# Editing a minibinder against a YncE family protein

A tyrosine, with an aromatic ring to pack against and a hydroxyl for hydrogen bonding, marked the binding site on this target, a YncE family protein from a Bacteroidota bacterium. Around it lay strands rich in small and hydrophobic residues. Every structure and every effect on binding described here was predicted by computation, not measured.

Target sequence, possibly a single domain: MNKNLLLNAIAIIVSTLNFANAQTAYIPNSASNNVSVININTGTVIATIPTQIYPSGVAVSPDGTKVYIGHSTNGKISEINTATNTVTTVFQEHLGMLKL

Starting minibinder, 88 residues: DEIRRRLIAMGFSPDADPRVLAAALRALLAIDDPRVIRVAFQNADPSEAEVALAARLARPYQDDEDIEAIVPIPGLPGTFIVRRRPRQ

Computed backbone of the complex, before any changes:
């Protein structure tokens, strides 16, 4: 059997996955007080970022460089740097002034 | 203007539609719901399969629950709520 043909097919598949823009997902885990970082292209959890208690809300900044995590019980928001997957800043948000 | 300034400090555009800013704030302040997995993608336009994969990878020790719904957050491309069906 032609092993080189199979290896070439695998290399093409891997190169195609690498050529497609990486899809990285951030999921807050409120029961575990962390955020899972998932590389969709490889199908793996690439980081588990410890956070303050009850992370529940998540949003990505428009340029994709930051992820913000809202903590449901204390009104804090954690900023994650997507290049390092570390919490870099924590600040307080008061929602009483925003009536949505 | 205070809410707008805080969102700008978090990296949202100062020219963004107020409805987008409100959606970002609502997503960040979501109430914890154990049946819901919230996921944000660094790039917009994930497929439903990619959203489902992310949710399963984040919670691998949960039972074989089917995903009941994947709901995009209006105004926040790449942000989804994944509701899980309770285990039988």
């Amino acid at each position: 059997m032609n092993k080189n043909l199979l290896l070439n097919a695998i290399a093409i598949i891997v190169s195609t996955l690498n050529f497609a823009n990486a899809q990285t997902a951030y999921i807050p885990n409120s029961a575990s007080n962390n955020v899972s970082v998932i590389n969709i292209n490889t199908g793996t959890v690439i980081a588990t970022i410890p956070t303050q208690i009850y992370p529940s809300g998540v949003a990505v900044s428009p340029d994709g460089t930051k992820v913000y995590i809202g903590h449901s019980t204390n009104g804090k928001i954690s900023e994650i740097n997507t290049a390092t997957n570390t919490v870099t800043t924590v600040f307080q948000e008061h929602l009483g002034m925003l009536k949505l | 203007d205070e809410i707008r300034r805080r969102l700008i400090a978090m990296g949202f555009s100062p020219d963004a539609d107020p409805r987008v800013l409100a959606a970002a704030l609502r997503a960040l302040l979501a109430i914890d719901d154990p049946r819901v997995i919230r996921v944000a993608f660094q790039n917009a336009d994930p497929s439903e399969a990619e959203v489902a994969l992310a949710a399963r990878l984040a919670r691998p020790y949960q039972d074989d629950e089917d995903i009941e719904a994947i709901v995009p957050i209006p105004g926040l491309p790449g942000t989804f709520i994944v509701r899980r069906r309770p285990r039988q």

That tyrosine, target Y68, touched binder M10 and L28. Nearby, binder A40 and Q42 paired through their backbones with target Y26 and T24, while the binder's third helix lay over target I38 and I40. Each variant was compared with its parent, the best design up to that point.

## V39M and E50D

Binder V39, on the first strand, rested against target I27, and binder E50, in the third helix, against target I40. Changing both was predicted to be tolerated, and the parent was retained. M39 and D50 kept the same partners, suggesting room for a longer hydrophobic side chain at one position and a shorter acid at the other.

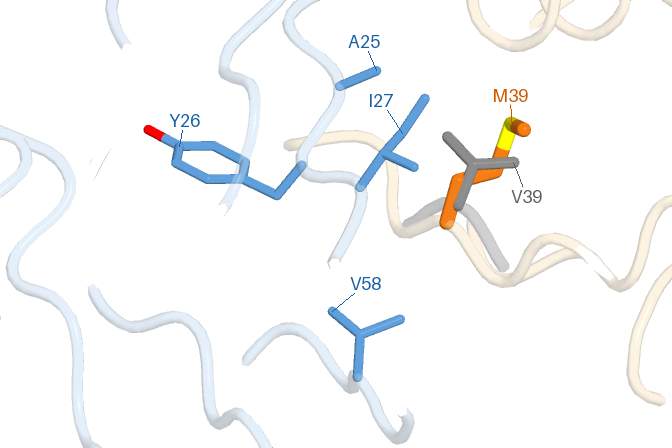
V39M near target Y26, I27 and V58, with the old side chain in gray, the new one in orange and target residues in blue. The close-ups each come from a single predicted structure, whose polar contacts are dashed; the description keeps to bonds found in a majority of the models.

## L29W and V39R

Binder L29, at the end of the second helix, touched target L95, and binder V39 touched target I27. With tryptophan and arginine in their places, predicted affinity decreased sharply, and the variant was dropped. The model could not place it reliably. A bulky ring may have crowded the interface, or a charge may have been unwelcome beside isoleucine; the pair did not separate these possibilities.

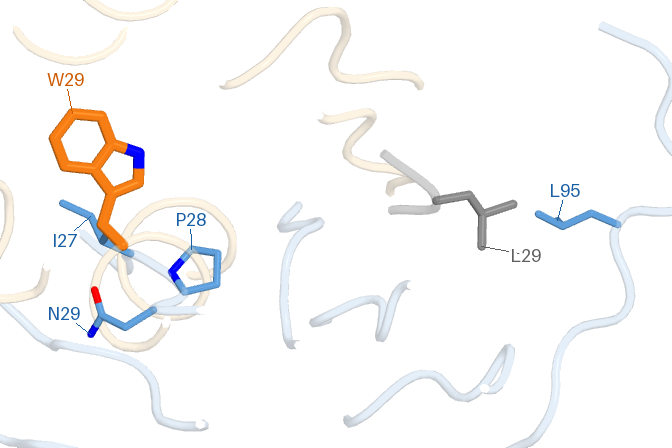
L29W, laid onto the parent's pose, with target I27, P28, N29 and L95.

## A54Y and L57E

Both edits fell in the binder's third helix, where A54 grazed target A25, I27, I38 and I40, and L57 lay against target I38 and G43. The pair was predicted to be severely damaging and was discarded. No dependable binding arrangement emerged. This largely nonpolar patch plausibly had too little room for tyrosine, or nothing to compensate glutamate's charge.

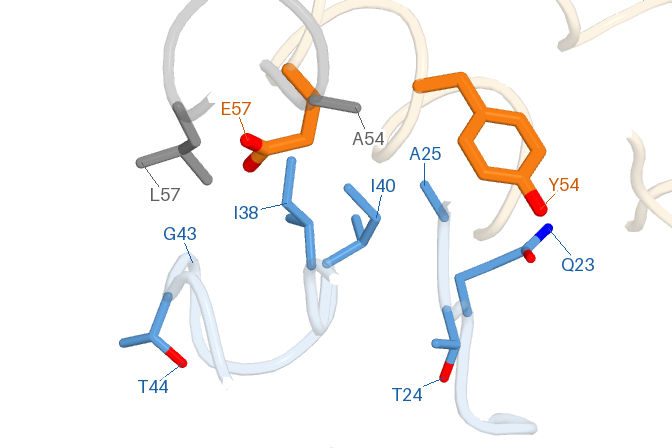
A54Y and L57E, laid onto the parent's pose, near target A25, I38, I40 and G43.

## L25A

Binder L25, in the second helix, contacted target L98 and L100. Shortening it to alanine left predicted affinity about the same, so the parent stayed. A25 on the binder still touched target L98 but no longer reached L100, a contact that apparently mattered little.

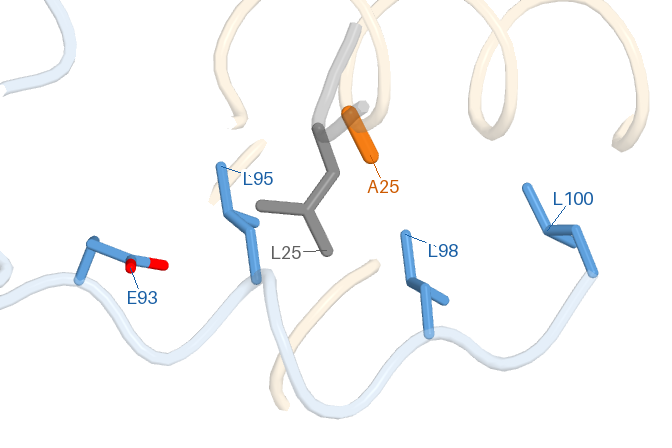
L25A beside target L95, L98 and L100.

## G11L and E50L

Binder G11, in the loop after the first helix, brushed target P62 and Y68, while binder E50 met target I40. By the model, the double leucine variant was far less likely to bind, and it was set aside. Its position on the target was uncertain. Glycine can adopt backbone angles that strain leucine, so the loop may have suffered, though the loss of the acid at position 50 could equally have been responsible.

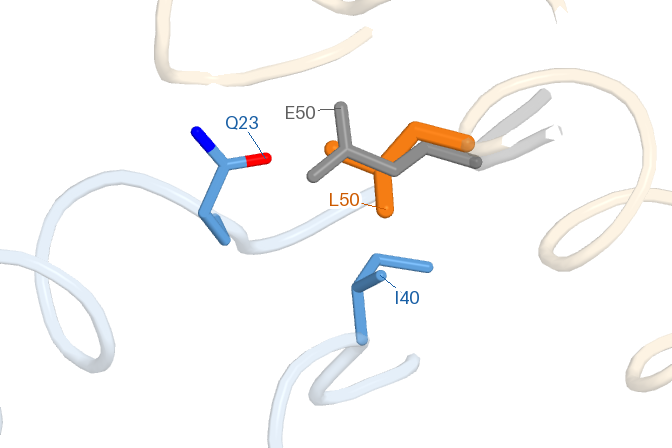
E50L with target Q23 and I40.

## A27M and A54Q

Binder A27, in the second helix, made only glancing contact with target G57 and V58, as binder A54 did with the patch around target I38. Enlarging both was predicted to be damaging, and neither edit was kept.

The binder shifted. M27 packed against target V58 and formed a backbone hydrogen bond with it, but Q54 found no lasting partner, and binder I37 and F41 lost target I27 and Q23, respectively. The local gain may have come at the expense of the strand's fit.

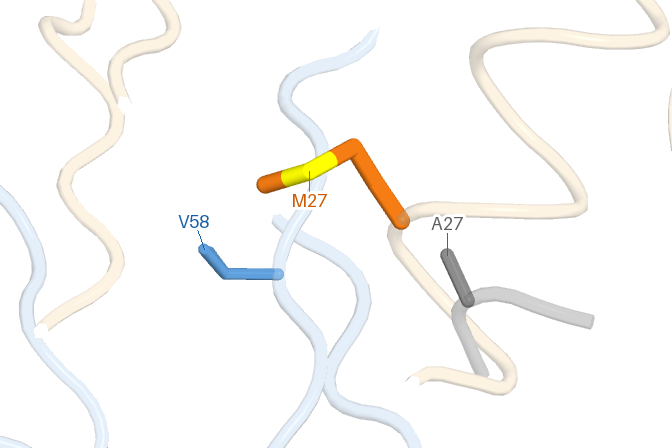
A27M next to target V58.

## A9L and A55N

Binder A9, in the first helix, skimmed target Y68, and binder A55, in the third, skimmed target I27. Predicted affinity decreased steeply with these edits, leaving the parent in place. L9 still hardly reached Y68, and N55 held no consistent contact. Elsewhere, binder L28 lost target V58 and binder D32 lost its hydrogen bond to target S30. Asparagine favors helices less than alanine does, but the contacts did not explain so large an effect.

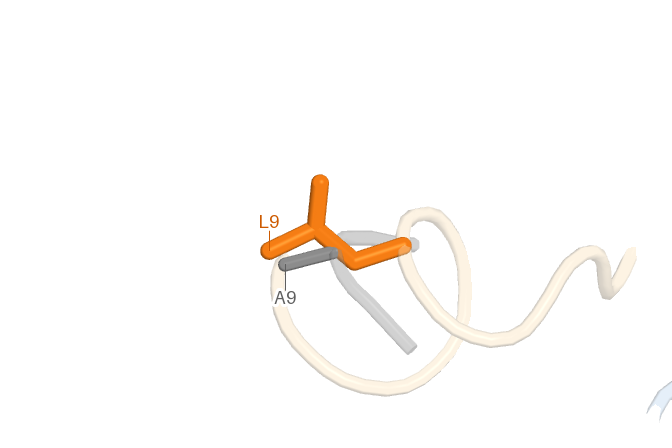
A9L, with no target residue close enough to be drawn.

## D45A

Binder D45 sat in a loop just within reach of target Q23. Removing its charge was predicted to be neutral, and the edit was not adopted. Alanine made the same marginal contact, so the acid probably contributed little.

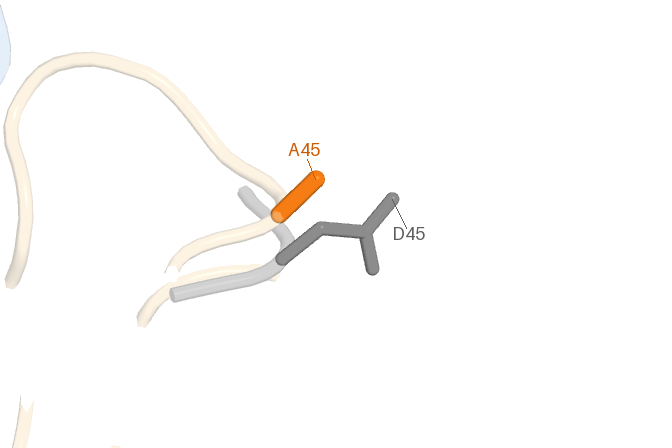
D45A, with no target residue near enough to show.

## F12N

Binder F12, in the loop after the first helix, leaned on target P62. By the model, the asparagine variant was about as likely to bind as the parent, which was kept. N12 had no stable target contact, and the binder moved: M10 lost target Y68, while R38 gained target S56. The ring seemed dispensable here, perhaps because the adjusted pose offset its loss.

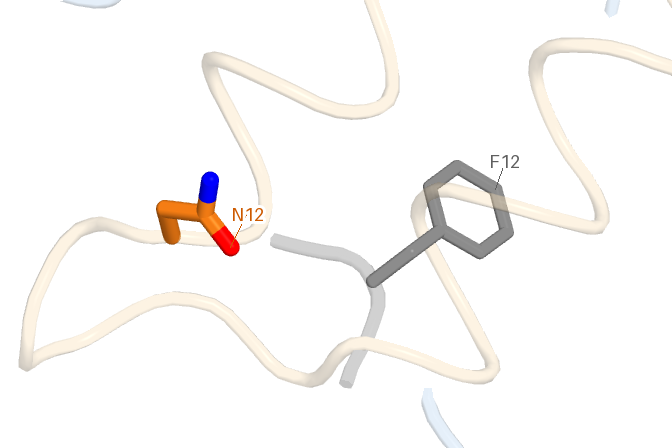
F12N, with the parent laid onto the variant's pose and no target residue within drawing distance.

## L29M

This edit acted alone on binder L29, the neighbor of target L95. Predicted affinity increased, and the variant became the new parent. M29 lay against target L98 and L100 instead, and binder F12 gained contacts with target A59, V60 and S61. Methionine is hydrophobic but unbranched and flexible, which may have let it settle where leucine fitted less well.

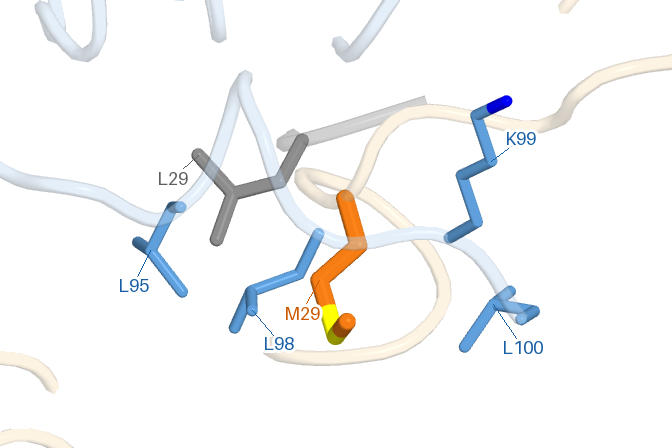
L29M among target L95, L98, K99 and L100.

## M10Y and R38E

In the new parent, binder M10, in the first helix, nestled against target Y68, I77 and F91. Binder R38, on the first strand, hydrogen-bonded to the backbone of target S56 and lay along G57. Together the edits were predicted to be highly damaging, and they were rejected. The model found no convincing complex. Tyrosine may have been too bulky for the hydrophobic cluster, or the charge reversal may have disrupted the strand's contacts.

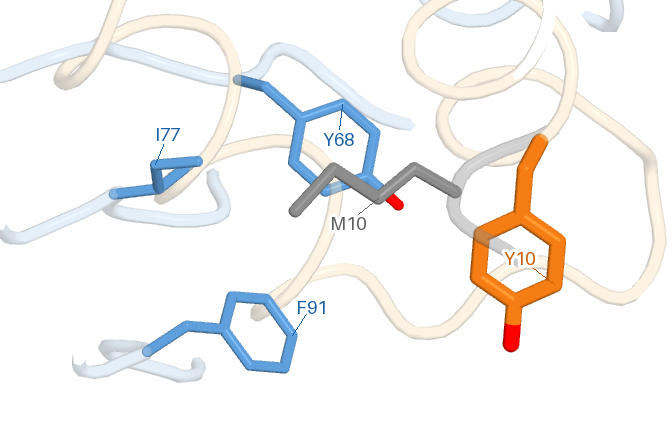
M10Y, laid onto the parent's pose, with target Y68, I77 and F91.

## R38E

Here only binder R38 changed, the residue bonded to target S56 and resting on G57. Predicted affinity again decreased greatly, and the arginine stayed. The variant could not be placed with confidence. Arginine can donate hydrogen bonds to a backbone carbonyl, whereas glutamate cannot and may be repelled by it. This edit alone could account for the preceding result, leaving the effect of M10Y unknown.

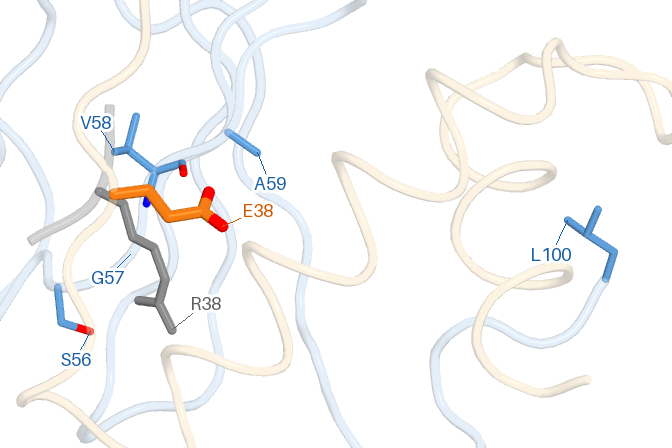
R38E near target S56, G57 and V58.

## M10L and A30L

Binder M10 touched target Y68, I77 and F91, and binder A30, in the loop after the second helix, touched target S72. This variant was less likely to bind, by the model, and went no further. In a shifted pose, L10 packed on Y68 and hydrogen-bonded to it through its own backbone, but lost I77 and F91. L30 had no persistent contact. Leucine may have lacked methionine's reach, or been too large for alanine's place.

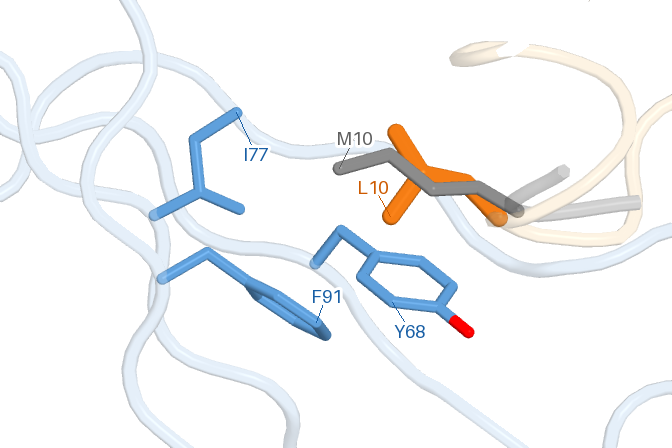
M10L beside target Y68, I77 and F91.

## Y61D and D66E

Neither binder Y61, in the third helix, nor binder D66, in the second strand, touched the target consistently. The edits were predicted to be tolerated without benefit, so the parent remained. The new residues also stayed clear of the target. Although the pose shifted and some contacts were exchanged elsewhere, these positions probably lay too far from the interface to matter much.

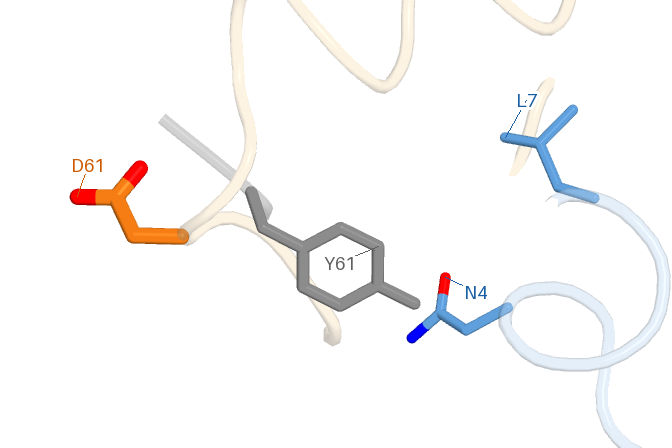
Y61D with target N4 and L7.

## L28F and L53I

Binder L28, in the second helix, packed against target V58, A59 and Y68, while binder L53, in the third, only brushed target L7, I10, A11 and G43. The pair was predicted to be advantageous, and both edits were carried forward.

The binder repositioned. F28 kept leucine's partners, added target G57, I69, G70 and I77, and formed a backbone hydrogen bond with G57. I53 met target I40, and binder M29 now lay against target G75 and I77. Glycines leave shallow surfaces that a flat ring can cover, making F28 an attractive explanation, but neither edit was tested alone.

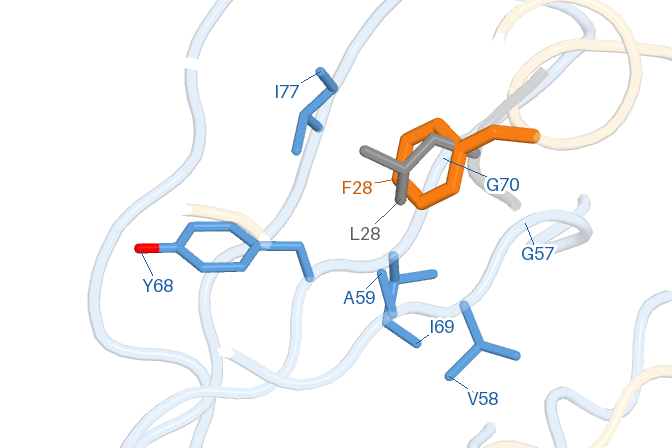
L28F among target G57, V58, A59, Y68, I69, G70 and I77.

## I37L

Binder I37, on the first strand, made only light contact with target I27. Its replacement by leucine was predicted to be very damaging and was not kept. L37 had no steady partner, binder R38 lost a hydrogen bond to target S56, and binder M29 lost target I77. Isoleucine's branching near the backbone favors strands, so it may have helped hold R38 in position.

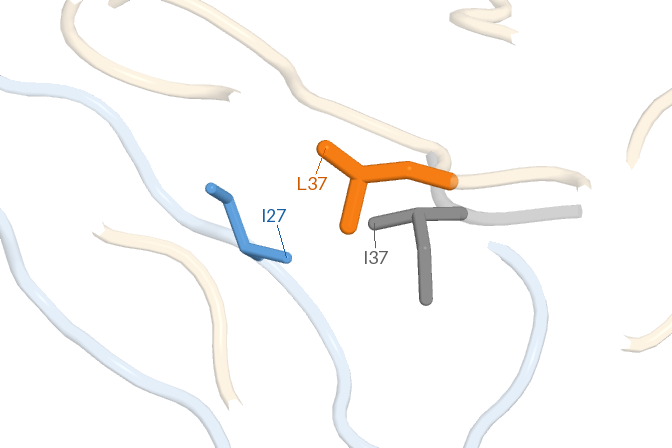
I37L next to target I27.

## The final design

The best design combined L29M, L28F and L53I. Its interface was modelled with confidence, and it was predicted to bind far better than the starting design.

Final sequence: DEIRRRLIAMGFSPDADPRVLAAALRAFMAIDDPRVIRVAFQNADPSEAEVAIAARLARPYQDDEDIEAIVPIPGLPGTFIVRRRPRQ

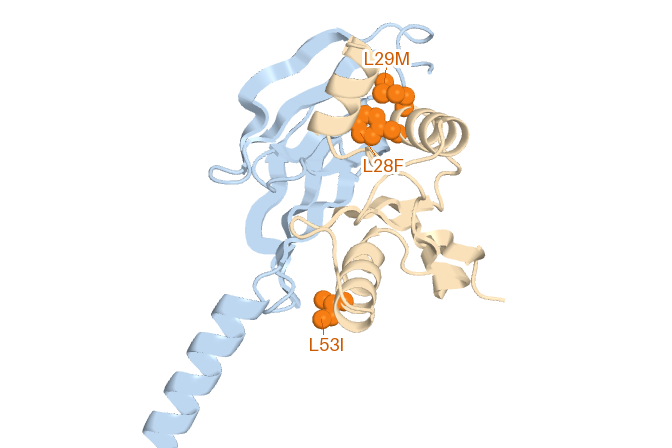
The final complex, with the target in pale blue, the binder in pale orange and side chains that differ from the start as orange spheres.

## What this target wants from a binder

The predictions favored hydrophobic coverage of the target surface around G57, V58, Y68, G70 and I77. The best binder supplied an aromatic ring at position 28, flanked by flexible methionines at 10 and 29. Beside this patch, the model preferred arginine at binder position 38, donating hydrogen bonds to target S56, and isoleucine at 37.

Binder A40 and Q42 anchored the rest through backbone pairing with target Y26 and T24. Hydrophobic binder residues V39, F41, I53 and L57 covered target I27, A25, I40 and I38, respectively, with binder E50 also against target I40.

The clearest edits to avoid were R38E and I37L, each predicted to be very damaging alone. Variants that enlarged binder G11, A30 or A54, or put a charge at 39 or 57, also fared worse in the model, though each carried another edit. Trimming peripheral side chains at binder positions 12, 25 and 45 changed predicted affinity little.